A helical minibinder against chorismate mutase

The binder covered a mostly helical stretch of chorismate mutase and an adjoining loop. Near the loop, this surface offered threonines, a tyrosine and a leucine, while farther along it was crowded with acidic and basic side chains. Every structure and effect on binding described here was computed by prediction, and none was measured.

Target sequence: MTADRLRQLRREIDTIDRELIGLLNQRARVVREVGKEKKAAGTAYTDSLREKEILNRIAEENRGPFPTASLQKLFGEIFEISKHLEKKSDSD

Starting binder, 91 residues: SEAEEERRRNLRERRRNREKRTDQIDELAAIQAKGPSGPGAGEAKRKLAEVERRLEAAIDAAMQPNPDLEADRREIEVISAILAQVRRLLA

Modelled complex:
Amino acid sequence: MTADRLRQLRREIDTIDRELIGLLNQRARVVREVGKEKKAAGTAYTDSLREKEILNRIAEENRGPFPTASLQKLFGEIFEISKHLEKKSDSD
Amino acid sequence: SEAEEERRRNLRERRRNREKRTDQIDELAAIQAKGPSGPGAGEAKRKLAEVERRLEAAIDAAMQPNPDLEADRREIEVISAILAQVRRLLA
């Protein structure tokens, strides 16, 4: 493996990371809109049901090489951040 | 191969069932967001609590390595029937 090949792979990772950042913020914007709608009702229990179905989807659809359990753990952190983002929309 | 084809068929059925449960979760959330009112609201709230319990149990069962897909489908039908009763009570 040459030094040029390593640099190419690192640039590919950098590109993917920028796309991931963009998608996470796009998701965050949708989550803030959800928070605005939820002011009208208590939906915390149904939120947990939806999160479980997302974890099920990951287990069914993930083909690797990212380990399923690790991907589910990562989404767990995303869910926790989303709860905070929903609450911040209350100050708008 | 037949084994691979059966695996793909099972994955499609699991996805279909998950999508139906997601629709049921969305309906539950919409009814709760509007807030049941009127003469049937008390009974509707009790039925919605049953939907919640059944959905959680169904989701947990579907997470098992080899879920019973026919039982999963039957439970989706039961939940749908309860939600139909809720819609009538709140109409």

The binder's first helix laid R14, R18 and R21 along the target's E53, E60 and E61, and I25 against the target's L49 and R50. Its second helix brought E52, E56, I59 and D60 to the region of the target's Y45, L49 and K52. Each variant was made from the best design so far, the incumbent, and all substitutions were in the binder.

The first variant combined A33->N in the first helix with E77->R in the third. A33 had only grazed the target's A40 and A41, and E77 had no lasting contact. Predicted binding improved, and both substitutions were carried forward. N33 hydrogen-bonded to the backbone of the target's E37 and K39 and rested against K38, while binder Q32 gained a hydrogen bond to target T46. An amide can bond to exposed backbone as a methyl group cannot, so N33 was the likelier contributor, although it was never separated from R77, which stayed off the interface.

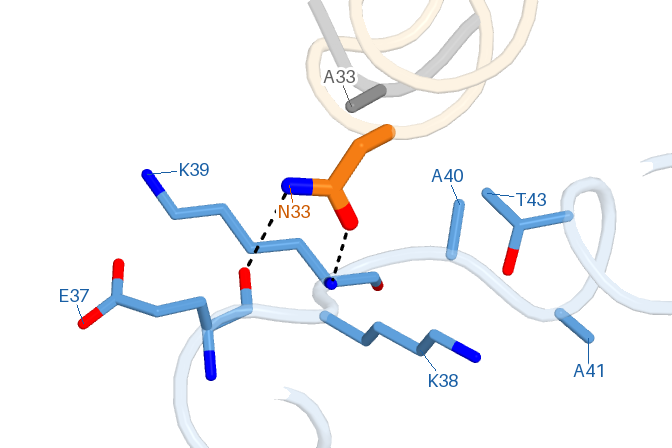
A33->N beside target E37, K38 and K39, with the old side chain gray, the new one orange and target residues blue. The close-ups each come from a single predicted structure, whose polar contacts are dashed; the text goes by what most predictions agree on, which may be fewer bonds.

R14->H and R21->L changed two first-helix arginines. R14 had lain against target E60, and R21 had formed a salt bridge with target E53. This variant was a large predicted regression from the incumbent. It could not be placed reliably on the target, plausibly because positive charge had been withdrawn from an acidic patch.

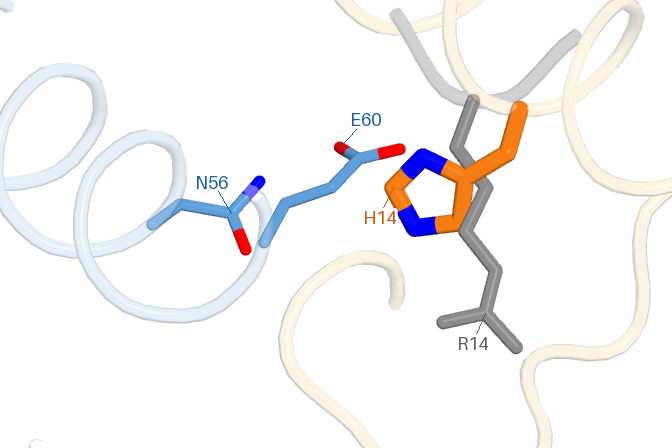
R14->H near target N56 and E60.

D60->Y replaced the second-helix aspartate that paired with target K52. Predicted affinity worsened sharply, and no trustworthy binding arrangement emerged. The substitution stood alone, so the cause probably lay in the lost salt bridge, the bulk of the ring, or both.

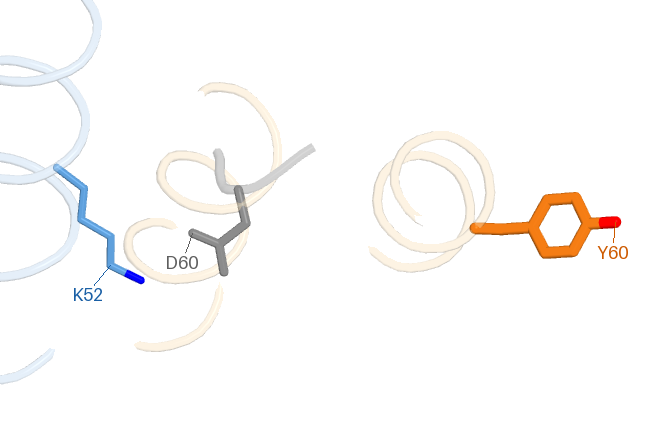
D60->Y near target K52, overlaid on the earlier design's pose.

R15->I and I25->L came together in the first helix. R15 had brushed target E60, and I25 had sat against target L49 and R50. With these installed, the design was expected to be a superior binder, and it became the incumbent. L25 kept the same partners, binder I15, L11 and R18 settled against target E60, and binder E52 gained a hydrogen bond to target T46, though some packing elsewhere was lost. The helix may have seated better, but neither substitution could be credited alone.

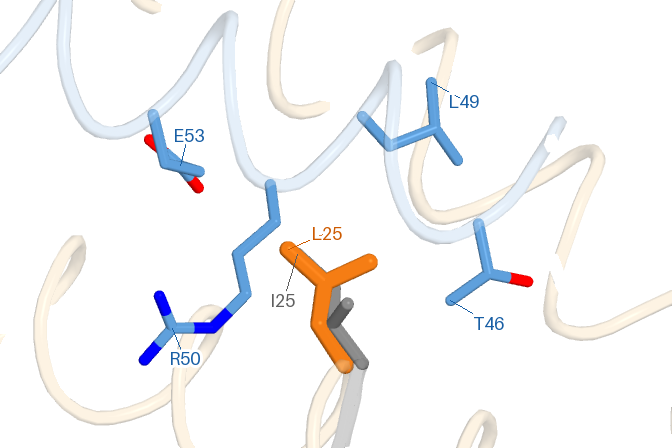
I25->L among target T46, L49, R50 and E53.

R14->Y was paired with D60->Y. Binder R14 now only skimmed target E60, while binder D60 still bridged to target K52. The variant was predicted to engage the target far less tightly than the incumbent, and its position was uncertain. Tyrosine at 60 had already been damaging alone, so little could be learned about position 14.

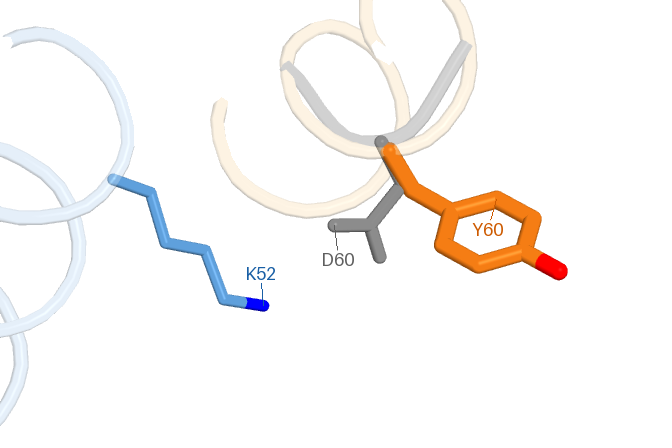
D60->Y beside target K52, superimposed on the earlier design's pose.

R14->H and Q32->E altered the arginine at the edge of target E60 and the glutamine bonded to target T46. Modelled binding deteriorated greatly. Yet H14 hydrogen-bonded to target E60 and E32 kept the bond to T46, although binder E52 lost its own. The contacts did not readily explain so large a fall.

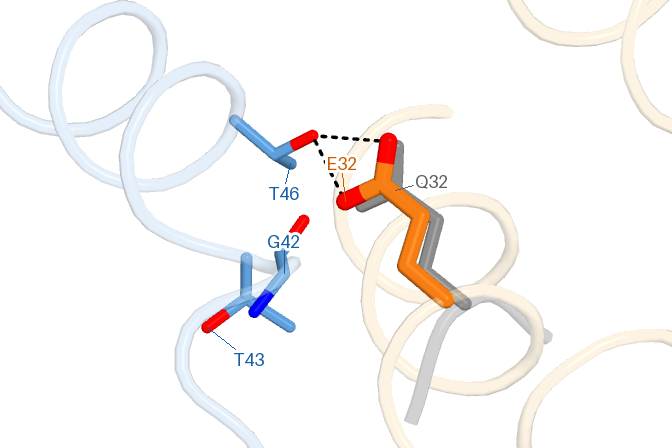
Q32->E near target G42, T43 and T46.

R18->F came with A29->I. R18 had stretched across the target's E53, N56 and R57 and formed salt bridges with its E60 and E61, whereas A29 had lightly met target T43 and T46. The prediction was a steep regression from the incumbent, with no dependable placement. Phenylalanine cannot replace arginine's ionic pairing, a likely cost, though crowding by I29 may have contributed.

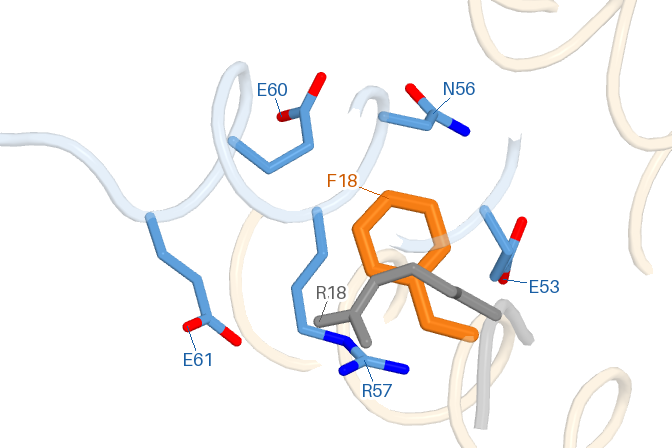
R18->F among target E53, N56, R57, E60 and E61.

L11->P and E52->Y involved both contacting helices. L11 had leaned on target E60, while E52 had lain against target Y45 and hydrogen-bonded to T46. Computed affinity worsened greatly. P11 made no sustained contact, Y52 lay against target Y45 and L49, and hydrogen bonds from binder Q32 to target T46 and binder N33 to target E37 disappeared. Proline may have disturbed the helix, and the ring's packing may have been a poor exchange for polar bonds.

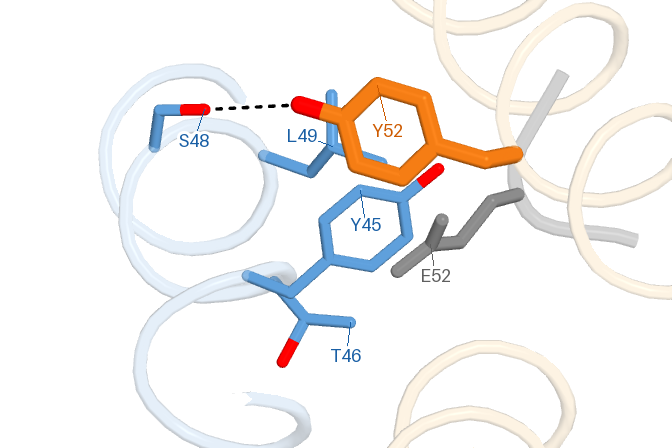
E52->Y beside target Y45, T46 and L49.

T22->D and D60->E changed a first-helix threonine just within reach of target R50 and E53, and the aspartate paired with target K52. With both installed, the design was expected to be a far inferior binder. The new glutamate kept the salt bridge, but D22 sat close to the like charge of target E53, and binder L11 and R18 no longer packed against target E60. Repulsion was a plausible cause, though the longer acid at 60 could not be cleared.

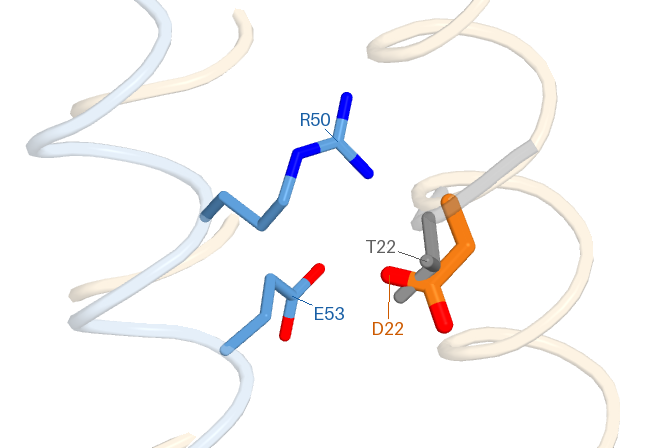
T22->D near target R50 and E53.

Q32->F was combined with D60->E, at positions that had bonded to target T46 and K52 respectively. The variant was predicted to hold the target much less tightly than the incumbent. The bridge to K52 survived, but F32 found no stable partner, the binder shifted, and its R18 lost packing against target R57 and E60. Either the missing hydrogen bond or the added length at 60 could have unsettled the fit.

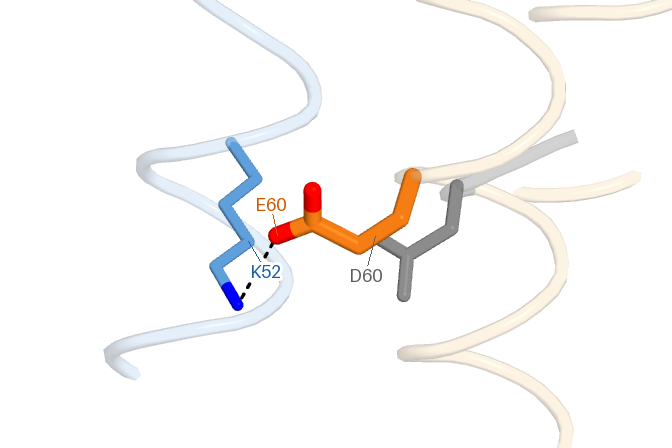
D60->E beside target K52.

L11->W accompanied E56->P. L11 had rested on target E60, while E56, in the second helix, had hydrogen-bonded to the target's Y45, touched its L49 and paired with its K52. Predicted binding deteriorated severely, leaving no credible docked arrangement. Proline lacks both the carboxylate and the backbone hydrogen that a helix needs, making it the stronger suspect, although tryptophan was not tested alone.

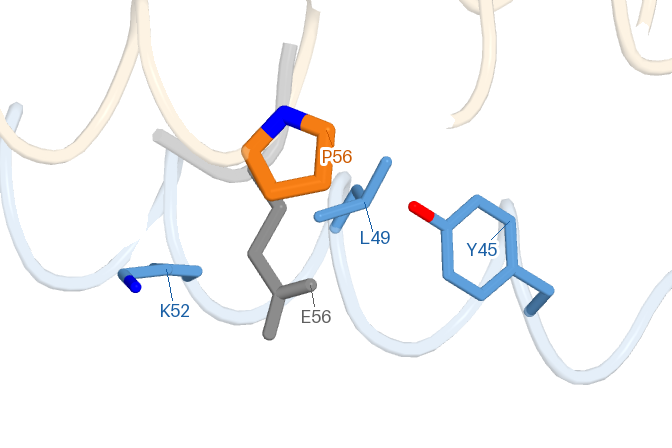
E56->P near target Y45, L49 and K52.

R18->Q replaced the arginine that spanned target E53, N56 and R57 and bridged to target E60 and E61. The result was a predicted regression from the incumbent. Q18 still lay against E53 and R57 but made no salt bridges, and binder E56 lost its bridge to target K52. New pairings of binder R14 with target E60 and binder E19 with target R57 may have partly offset the missing charge.

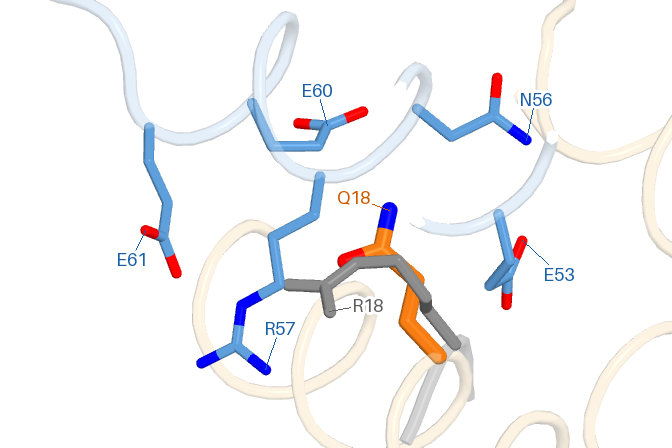
R18->Q among target E53, N56, R57, E60 and E61.

N33->K was joined by I59->L. N33 had held the backbone of target E37 and K39, and I59, in the second helix, had nestled among target L49, K52 and E53. Predicted affinity fell steeply, and the complex could not be modelled with confidence. Lysine probably could not reproduce the short amide's bonds, and leucine's different branching may have fitted poorly, but their effects were not separated.

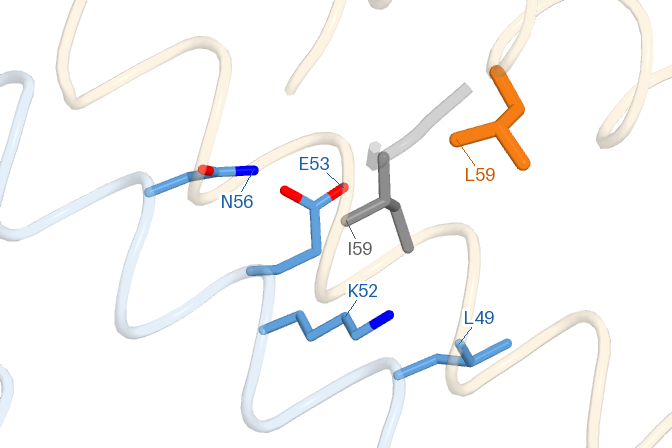
I59->L near target L49, K52 and E53, overlaid on the earlier design's pose.

R21->A shortened the side chain that lay against target E53 and formed a salt bridge with it. With alanine installed, the design was expected to be a much poorer binder, and it had no well-defined position on the target. This single substitution suggested that arginine's reach and charge at 21 were central to the interface.

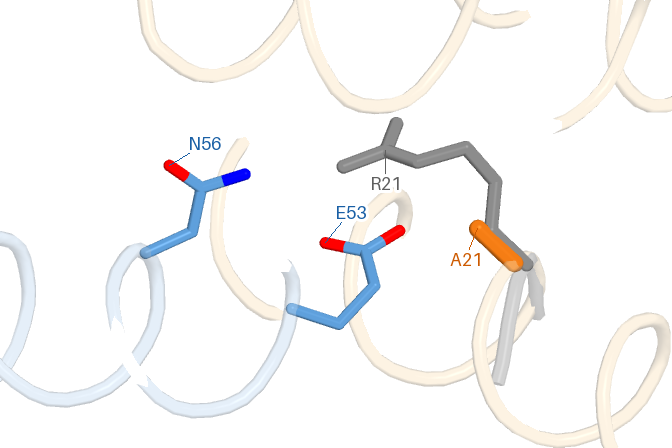
R21->A near target E53 and N56, superimposed on the earlier design's pose.

R21->F and E56->K changed the partner of target E53 and the glutamate that met target Y45, L49 and K52. The variant was predicted to engage the target far more weakly than the incumbent. No reliable complex emerged. Removing R21 might have sufficed, and a lysine facing target K52 would probably have added repulsion.

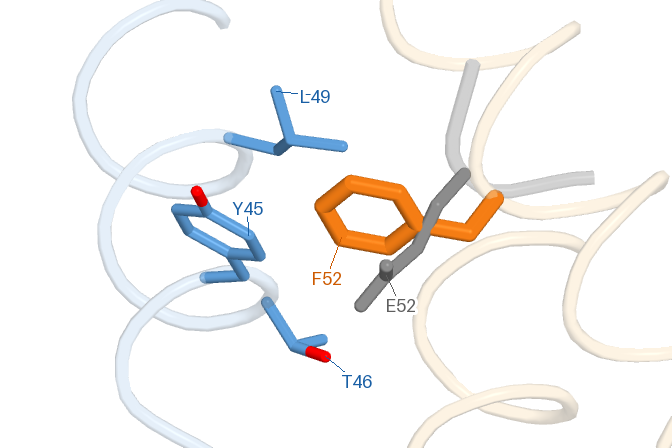
E52->F beside target Y45, T46 and L49.



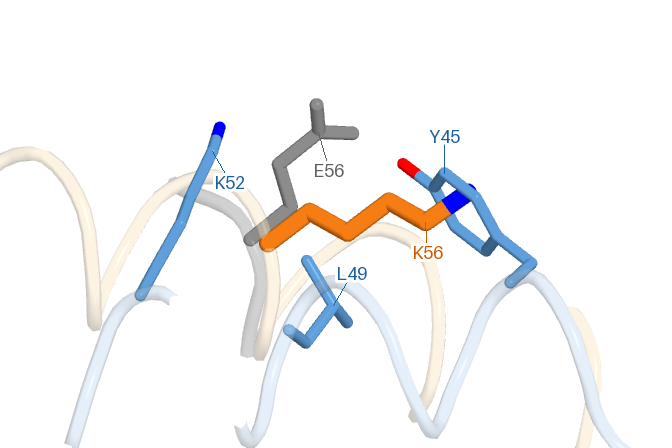
E56->K near target Y45, L49 and K52, overlaid on the earlier design's pose.

Just before that variant, and from the same incumbent, R14->K had been tried with E52->F. R14 had made glancing contact with target E60, and E52 had engaged target Y45 and T46. Modelled binding deteriorated greatly. K14 remained marginal, while F52 lay against target Y45 and L49 but could not hydrogen-bond to T46, and binder E56 lost its bond to Y45. As with tyrosine, a ring at 52 seemed to cost polar contacts, though neither ring was tested alone.

T22->I replaced the threonine that had scarcely reached target R50 and E53. This was a predicted improvement on the incumbent, and it was carried forward. I22 packed against target E53, and binder R18 gained a salt bridge to that residue while giving up target E61. Binder R14 paired with target E60, and binder I15 met target E61. Isoleucine probably covered the carbon stem of E53 while leaving its charged tip to the arginines.

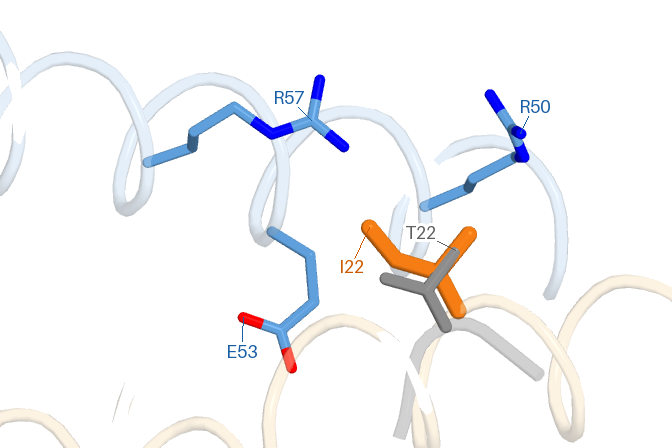
T22->I beside target R50, E53 and R57.

R18->E reversed the charge of the residue that now bridged to target E53 and E60 and hydrogen-bonded to the backbone of E53. Computed affinity worsened drastically, and the binder could not be docked with any certainty. An acid among these glutamates was presumably repelled, consistent with the milder loss seen with neutral glutamine.

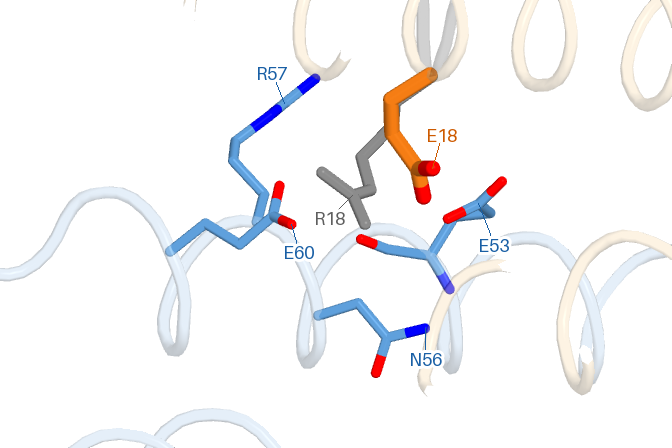
R18->E near target E53, N56, R57 and E60, overlaid on the earlier design's pose.

L25->V and A29->S altered the leucine lying on target T46, L49 and R50 and the alanine against target T43. With these installed, the design was expected to be a far inferior binder. V25 kept the same neighbors, S29 met target T46, and binder E52 lost its hydrogen bond to that threonine. These modest changes hardly explained the size of the loss, although both new residues favor helices less than those they replaced.

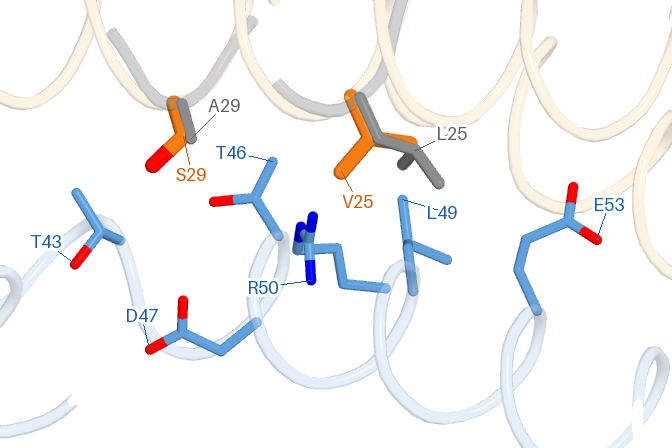
L25->V and A29->S near target T43, T46, L49 and R50.

The best design carried R15->I, T22->I, I25->L, A33->N and E77->R. It was predicted to bind far better than the starting design, with a confidently modelled interface.

Final binder: SEAEEERRRNLRERIRNREKRIDQLDELAAIQNKGPSGPGAGEAKRKLAEVERRLEAAIDAAMQPNPDLEADRREIRVISAILAQVRRLLA

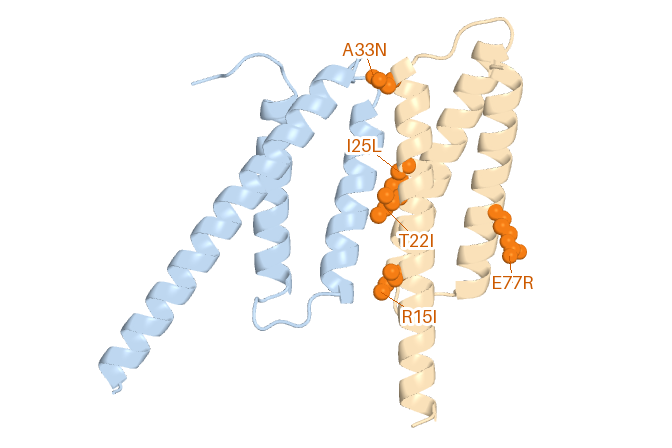
The final complex, with the target pale blue, the binder pale orange and side chains that differ from the start as orange spheres.

Against this target, the predictions favored matched charges around a small nonpolar center. The clearest evidence, from single substitutions, supported binder arginines at 18 and 21 facing the target's E53 and E60 patch, isoleucine at 22 against target E53, and aspartate at 60 facing target K52. Paired substitutions gave less direct support for leucine at 25 and isoleucine at 59 over target L49, glutamine at 32 and glutamates at 52 and 56 around target Y45 and T46, and asparagine at 33 against the backbone at the target's loop. The predictions disfavored removing either key arginine, placing acids beside target E53, trading polar contacts for aromatic rings, and putting proline in the contacting helices.